Researcher: The target is MntR, a transcriptional regulator from Spirochaetales, or possibly one domain of it.

Its sequence is: MTQSLEDYLEMVSFLADEGEVRVTDIAARLDVSKPSVLTALKILEDQSLIKHEHYGLVTLTKTGVARAAEIRERHSLLTNFLHNIVGVSGETAEKDACKMEHLLSDETLKKIKALVKNASVEKSA

The starting minibinder, of 91 residues, is: NENLSSDQKTDIFIMEMMGKPKKKTKKNIRKFRKKFRRFARIQAKKEGVSHARYAYKQEKRMRNILKRNFGIKITEEDEEEEEEEEEEEEQ

Predicted starting complex, target first:
């Protein structure tokens, strides 16, 4: 899934936490055209991540909820690693996490997760 | 003013960079919100960060700017009216 499509899925997830999600909400919040939103939503629906329902309503599927959660978790993991282990400022960690999160392999992310976990255990020992 | 917090000084600077609503009309407030969201999109691209996360976080900042500087609280009715007007203008 492209970085742009992940952005759309994440926005749907954020807005769903607030209530009903409509195509117009997504377009307004991202400052993008309604046709651009419709194109992205069609692709996400073809991947079974959302349902585009009547009257512009948009809902997440179970798979869509899980995928959005994975995207958020990846970001949080990298931010934590950069801030608490590498030692950059919180602001720098957030920016760098955003830049790198789509580039890393699953193997690398797994190793980073282990490093974050081990750093917490060592403080306890 | 010298009694302003760091956040209030930042809000004033952003308003000067973007332009602020001249009058507290629904139309002018809607234009300010649209301009702020455009600014957020441009900044997210410039910084190389997630557009969705940045826009969502910046929505709260926008609401605070309107409240602190103009005494304006955005309601659910205001959101619904904005959506209807945007659809009419984009026809």
């Amino acid at each position: 899934m492209t970085q742009s499509l992940e952005d759309y899925l994440e926005m749907v997830s954020f807005l769903a936490d607030e209530g009903e999600v409509r195509v117009t909400d997504i377009a307004a919040r991202l400052d993008v055209s309604k046709p651009s939103v419709l194109t992205a939503l069609k692709i996400l629906e073809d991947q079974s991540l959302i349902k585009h329902e009547h009257y512009g309503l948009v809902t997440l599927t179970k798979t869509g909820v899980a995928r959005a959660a994975e995207i958020r978790e990846r970001h949080s993991l990298l931010t934590n690693f950069l801030h608490n282990i590498v030692g950059v400022s919180g602001e720098t960690a957030e920016k760098d996490a955003c830049k790198m999160e789509h580039l890393l392999s699953d193997e690398t992310l797994k190793k980073i997760k282990a490093l974050v976990k081990n750093a917490s255990v060592e403080k306890s020992a | 003013n010298e009694n302003l917090s760091s956040d209030q000084k930042t809000d004033i600077f952003i308003m000067e960079m973007m332009g602020k609503p001249k009058k507290k009309t629904k139309k002018n407030i809607r234009k300010f919100r649209k301009k702020f969201r455009r600014f957020a999109r441009i900044q997210a691209k410039k910084e190389g960060v997630s557009h969705a996360r940045y826009a969502y976080k910046q929505e709260k900042r926008m609401r605070n700017i309107l409240k602190r500087n103009f005494g304006i609280k955005i309601t659910e009715e205001d959101e619904e009216e904005e959506e209807e007007e945007e659809e009419e203008e984009e026809q």

Where is the site?

Modeller: It is mostly helical. The target offers acidic D7, E10, E18, D25, D31 and E101, basic R29 and K95, and nonpolar M11, F14 and L30. All structures and outcomes here are model predictions, plausible but unverified by measurement.

Researcher: Is the mutant with R38E, A52I and R53P a poorer binder than the start?

Modeller: Yes, it is predicted to be far poorer, with no reliable placement. Originally, R38 pairs with target D31, A52 rests against target D7 and M11, and R53 bridges to target E10 and E101. Charge reversal, crowding or proline in helix 3 could each be responsible.

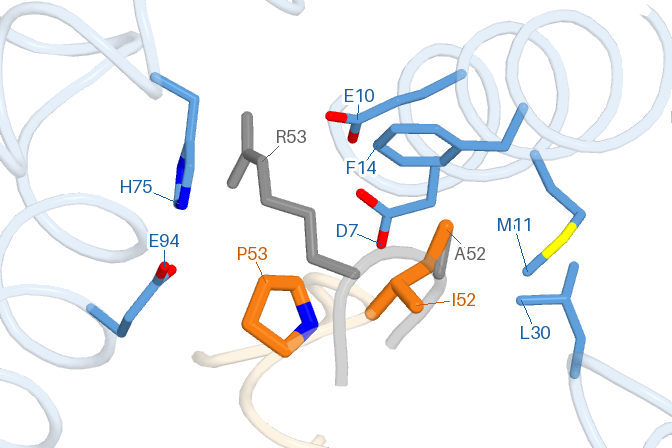
R53P and A52I near target D7, E10, M11 and F14, with old side chains gray, new ones orange and target residues blue. These views use one predicted model apiece and draw its polar contacts as dashes; the text follows the consensus of the predictions, so the two can differ.

Researcher: Does R41L leave binding intact?

Modeller: No, it severely impairs predicted binding, leaving the pose uncertain. From helix 2, R41 forms a salt bridge with target D31 and hydrogen-bonds to its backbone. Leucine's side chain can do neither, which probably removes an anchor.

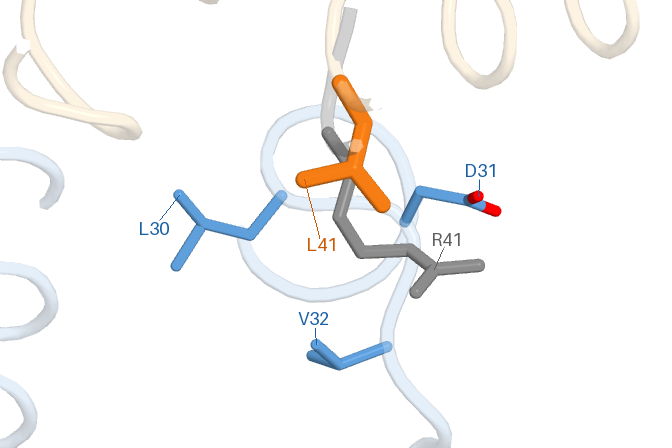
R41L beside target L30, D31 and V32.

Researcher: How would binding shift with E76K and E83A?

Modeller: It would probably strengthen, and both helix 4 changes carry forward. A83 removes a negative charge near target D25, K76 grazes target E20, and binder E79 gains a salt bridge to target R29. Reduced repulsion may help, though neither change is isolated.

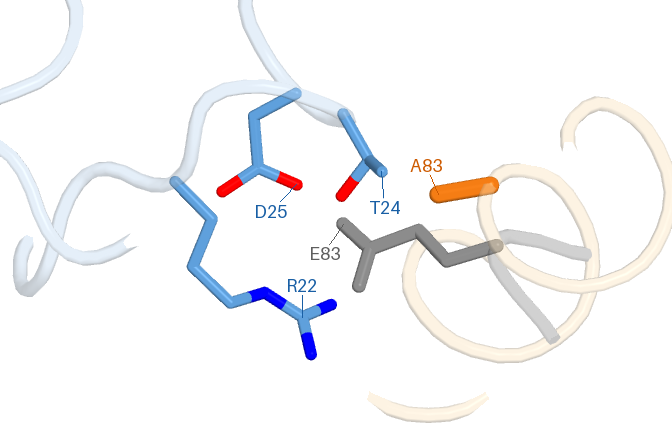
E83A beside target R22, T24 and D25.

Researcher: What would you expect from P21L?

Modeller: Expect stronger binding, probably, so it is kept. Neither residue in this loop steadily touches the target. Binder Y56 gains packing against target M11 while binder E79 loses its bridge, which leaves the improvement without a clear explanation.

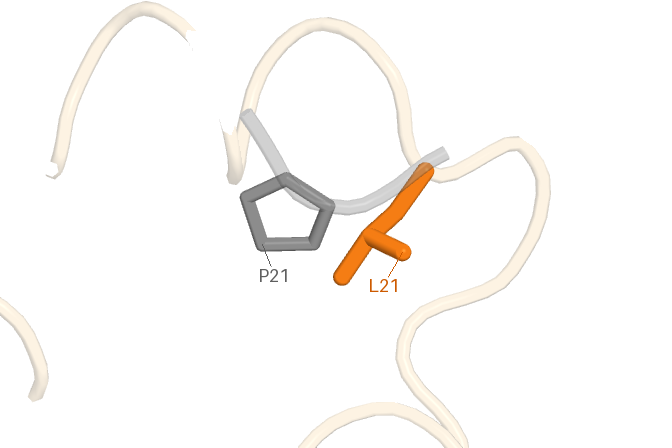
P21L, with no target residue close enough to draw.

Researcher: Is the mutant with L4V, R41M and R53Q poorer than the best design so far?

Modeller: Yes, far poorer in the prediction. M41 still lies against target D31, and Q53 against target F14 and H75, but the arginines' salt bridges and hydrogen bonds vanish. Loop residue 4 loses only a glancing contact. Packing alone seems insufficient.

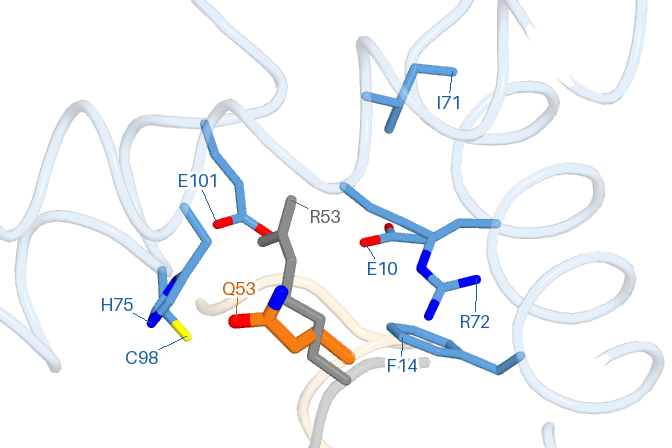
R53Q among target E10, F14, H75 and E101.

Researcher: Does R63K leave binding intact?

Modeller: Yes, predicted binding is essentially untouched, and R63 stays. Either side chain on helix 3 puts a positive charge near target R29, so any repulsion presumably persists.

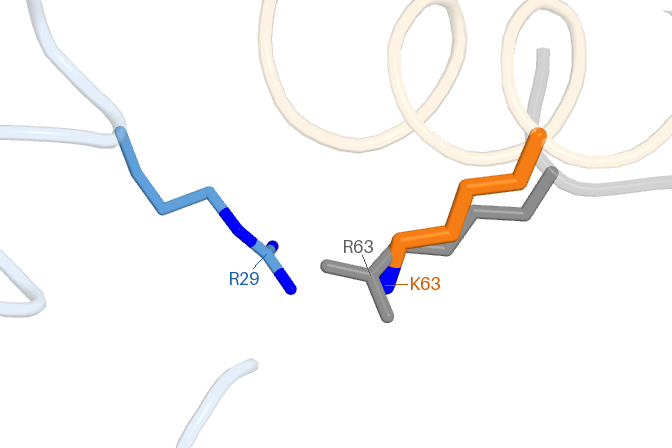
R63K beside target R29.

Researcher: How would binding shift with S5W, V49W and H51Y?

Modeller: It would likely weaken. In the loops, W5 brushes target K95, and W49 extends valine's packing on target K95 and C98 to K99. Y51 keeps histidine's contacts with target L30 and adds a backbone hydrogen bond to target D7, while binder S50 loses its bond there. The added bulk may unsettle this segment.

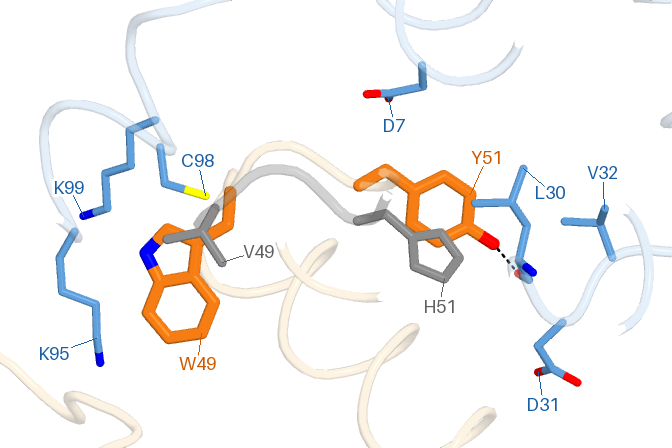
H51Y and V49W near target D7, L30, K95 and C98.

Researcher: What would you expect from E59D?

Modeller: Expect weaker binding, likely. Both acids on helix 3 pack against target R29 and form a salt bridge with it. The shorter aspartate may reach it with poorer geometry.

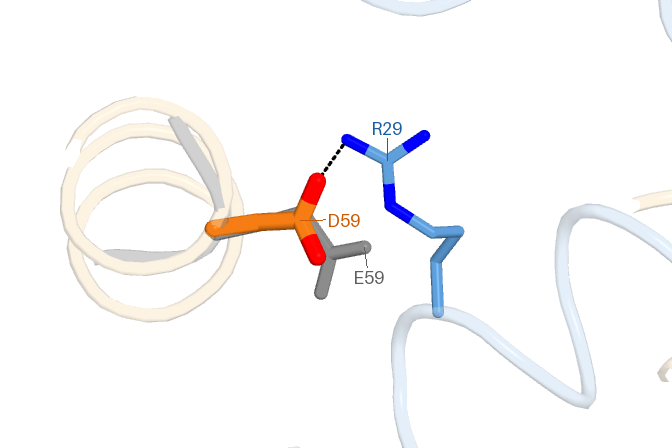
E59D beside target R29.

Researcher: Is the M17E mutant a poorer binder?

Modeller: No, it is modelled as equivalent and is not kept. Neither residue at this helix 1 position makes lasting contact with the target.

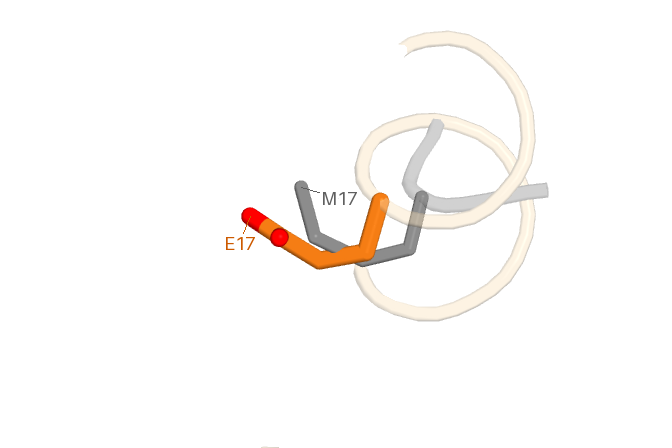
M17E, with no target residue within drawing range.

Researcher: Does E86A leave binding intact?

Modeller: Yes, computed binding hardly moves, so the change is set aside. This helix 4 position has no steady target partner, with or without its charge.

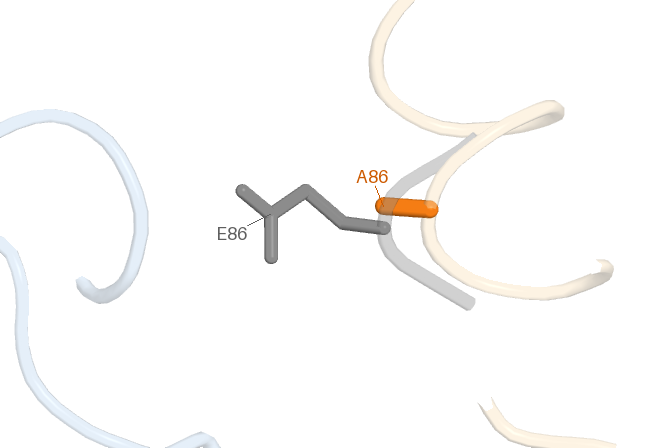
E86A, with no target residue nearby.

Researcher: How would binding shift with R37I and Y56K?

Modeller: It would likely weaken greatly, and no dependable pose emerges. R37 on helix 2 normally leans on target R29. Y56 on helix 3 covers target M11 and F14 and hydrogen-bonds to target E18. Losing the ring may be costly, but R37I could also contribute.

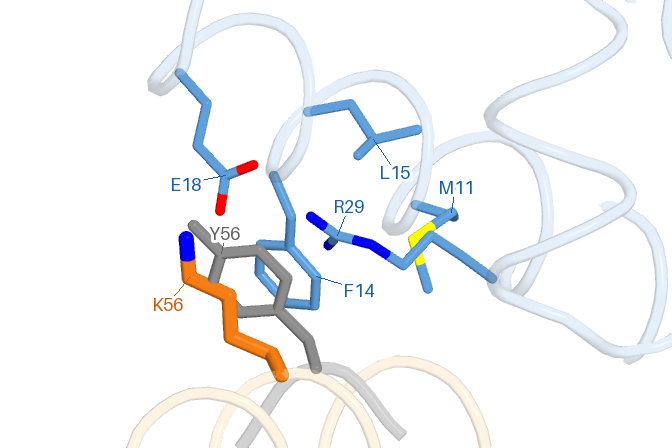
Y56K near target M11, F14 and E18.

Researcher: What would you expect from A40V, E59D and I65V?

Modeller: Probably weaker binding. Positions 40 and 65, in helices 2 and 3, stay off the interface, while D59 keeps the bridge to target R29. E59D is unfavorable alone, so it may account for this result.

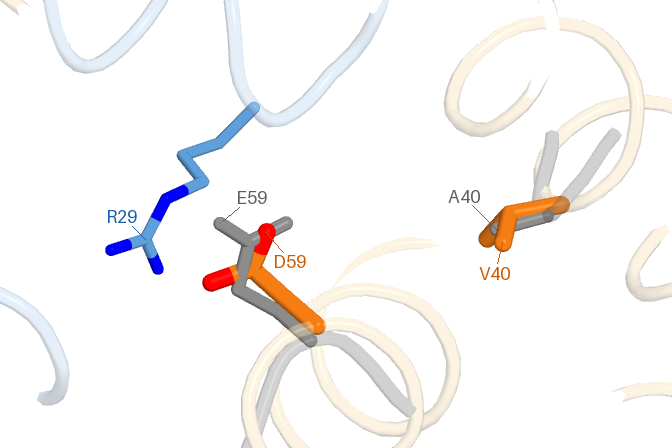
E59D and A40V, with target R29.

Researcher: Is the N64K mutant a poorer binder?

Modeller: No, it is predicted to be equivalent, and N64 stays. Neither side chain on helix 3 engages the target, so the new charge apparently finds no partner.

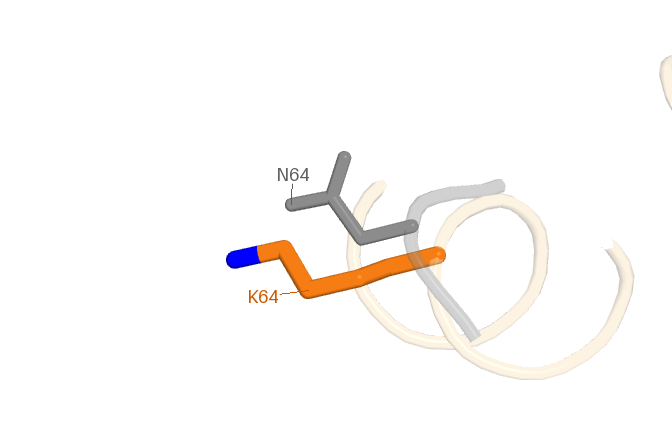
N64K, with no target residue close enough to show.

Researcher: Do A52L and E82R leave binding intact?

Modeller: No, they sharply impair modelled binding. A52 on helix 3 fits against target D7 and M11, whereas leucine meets target D7, Y8 and L30. R82 on helix 4 turns a light touch on target A28 into packing. Binder R37 and R41 both lose packing, perhaps because leucine wedges the surfaces apart, though E82R cannot be excluded.

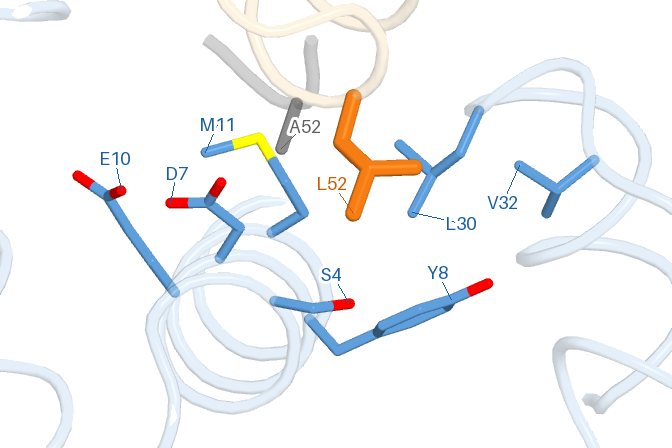
A52L among target D7, Y8, M11 and L30.

Researcher: How would binding shift with N3K, R37I and Y56R?

Modeller: It would likely fall steeply, with no convincing placement. Loop residue N3 has no steady contact to lose. Arginine might pair with target E18, yet may poorly replace tyrosine's ring against target M11 and F14. R37I is present again, so the causes remain entangled.

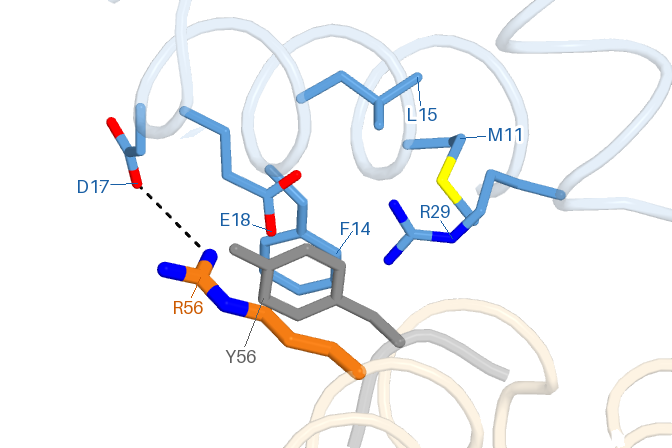
Y56R near target M11, F14 and E18.

Researcher: What would you expect from E90K?

Modeller: Expect roughly unchanged binding, so E90 stays. In the binder's tail, glutamate rests against target K34, whereas lysine only skims it. That contact seems to matter little.

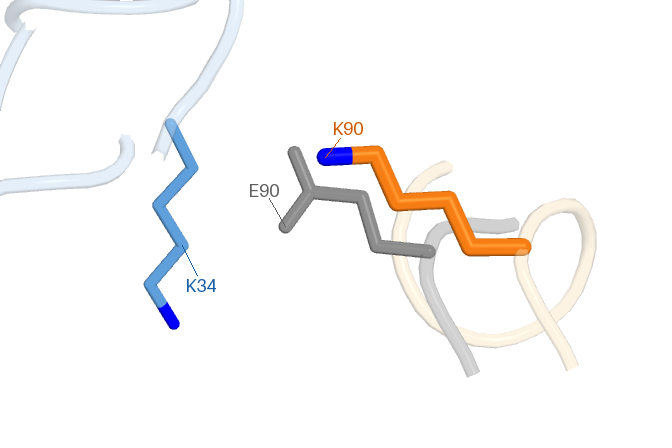
E90K beside target K34.

Researcher: Is the mutant with R33L, H51N and E86A a poorer binder?

Modeller: No, it is predicted to be better, and all three carry forward. At the start of helix 3, N51 gives up packing on target L30, keeps the hydrogen bond to that backbone, and bonds through its own backbone to target D7. Positions 33 and 86 stay off the interface. Binder S6 gains a hydrogen bond to target E91, and binder K76 a salt bridge to target D25. These polar links may explain the gain. E86A alone is neutral, and the other two changes cannot be separated.

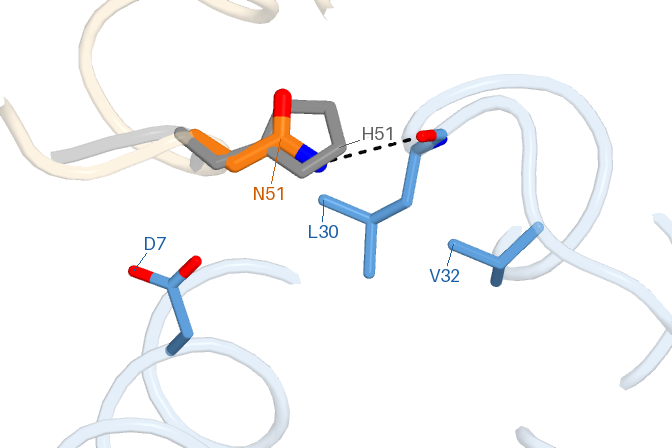
H51N beside target D7, L30 and V32.

Researcher: Do E47Q, R53I and K76R leave binding intact?

Modeller: No, predicted binding is far weaker, and the binder shifts position. I53 preserves packing but loses the salt bridges to target E10 and E101 and the hydrogen bond to target H75. Q47 on helix 2 loses the bridge to target K95. R76 still pairs with target D25 but approaches the target's like-charged R22. The missing charge pairs are a plausible cause.

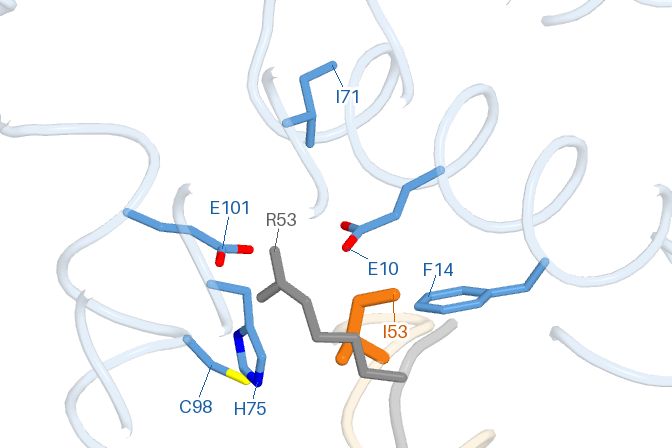
R53I among target E10, F14, H75 and E101.

Researcher: Which design is best overall?

Modeller: The one carrying P21L, R33L, H51N, E76K, E83A and E86A, which is predicted to bind far better than the start.

Its sequence is: NENLSSDQKTDIFIMEMMGKLKKKTKKNIRKFLKKFRRFARIQAKKEGVSNARYAYKQEKRMRNILKRNFGIKITKEDEEEEAEEAEEEEQ

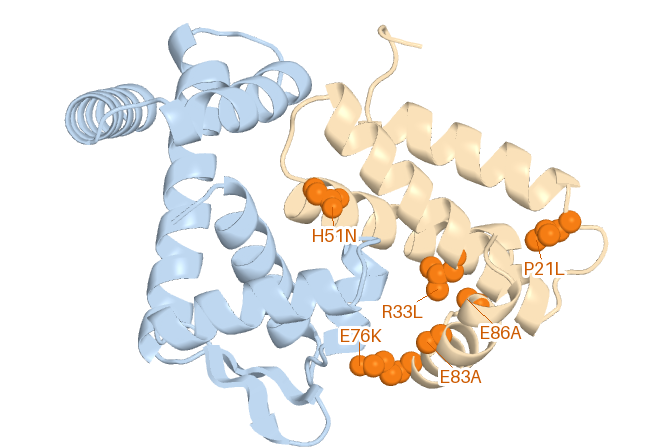
The final complex, with the target pale blue, the binder pale orange and side chains that differ from the start as orange spheres.

Researcher: What does this target want from a binder?

Modeller: The predictions favor arginine at binder position 41 for target D31, and glutamate over aspartate at 59 for target R29. Single changes support both.

Combined changes suggest arginine at 53 for target E10, E101 and H75, tyrosine at 56 for target F14 and E18, and a small alanine at 52. The favored design also pairs binder R38 with target D31 and binder E47 with target K95, while binder S50 and N51 hydrogen-bond to target D7. Near target D25, the predictions prefer lysine at 76 together with alanine at 83 over two acids. They also favor leucine at 21, for unclear reasons.

Avoid neutralizing binder R41 or R53, replacing the ring of binder Y56 with a basic chain, or adding bulk around binder positions 49 to 52.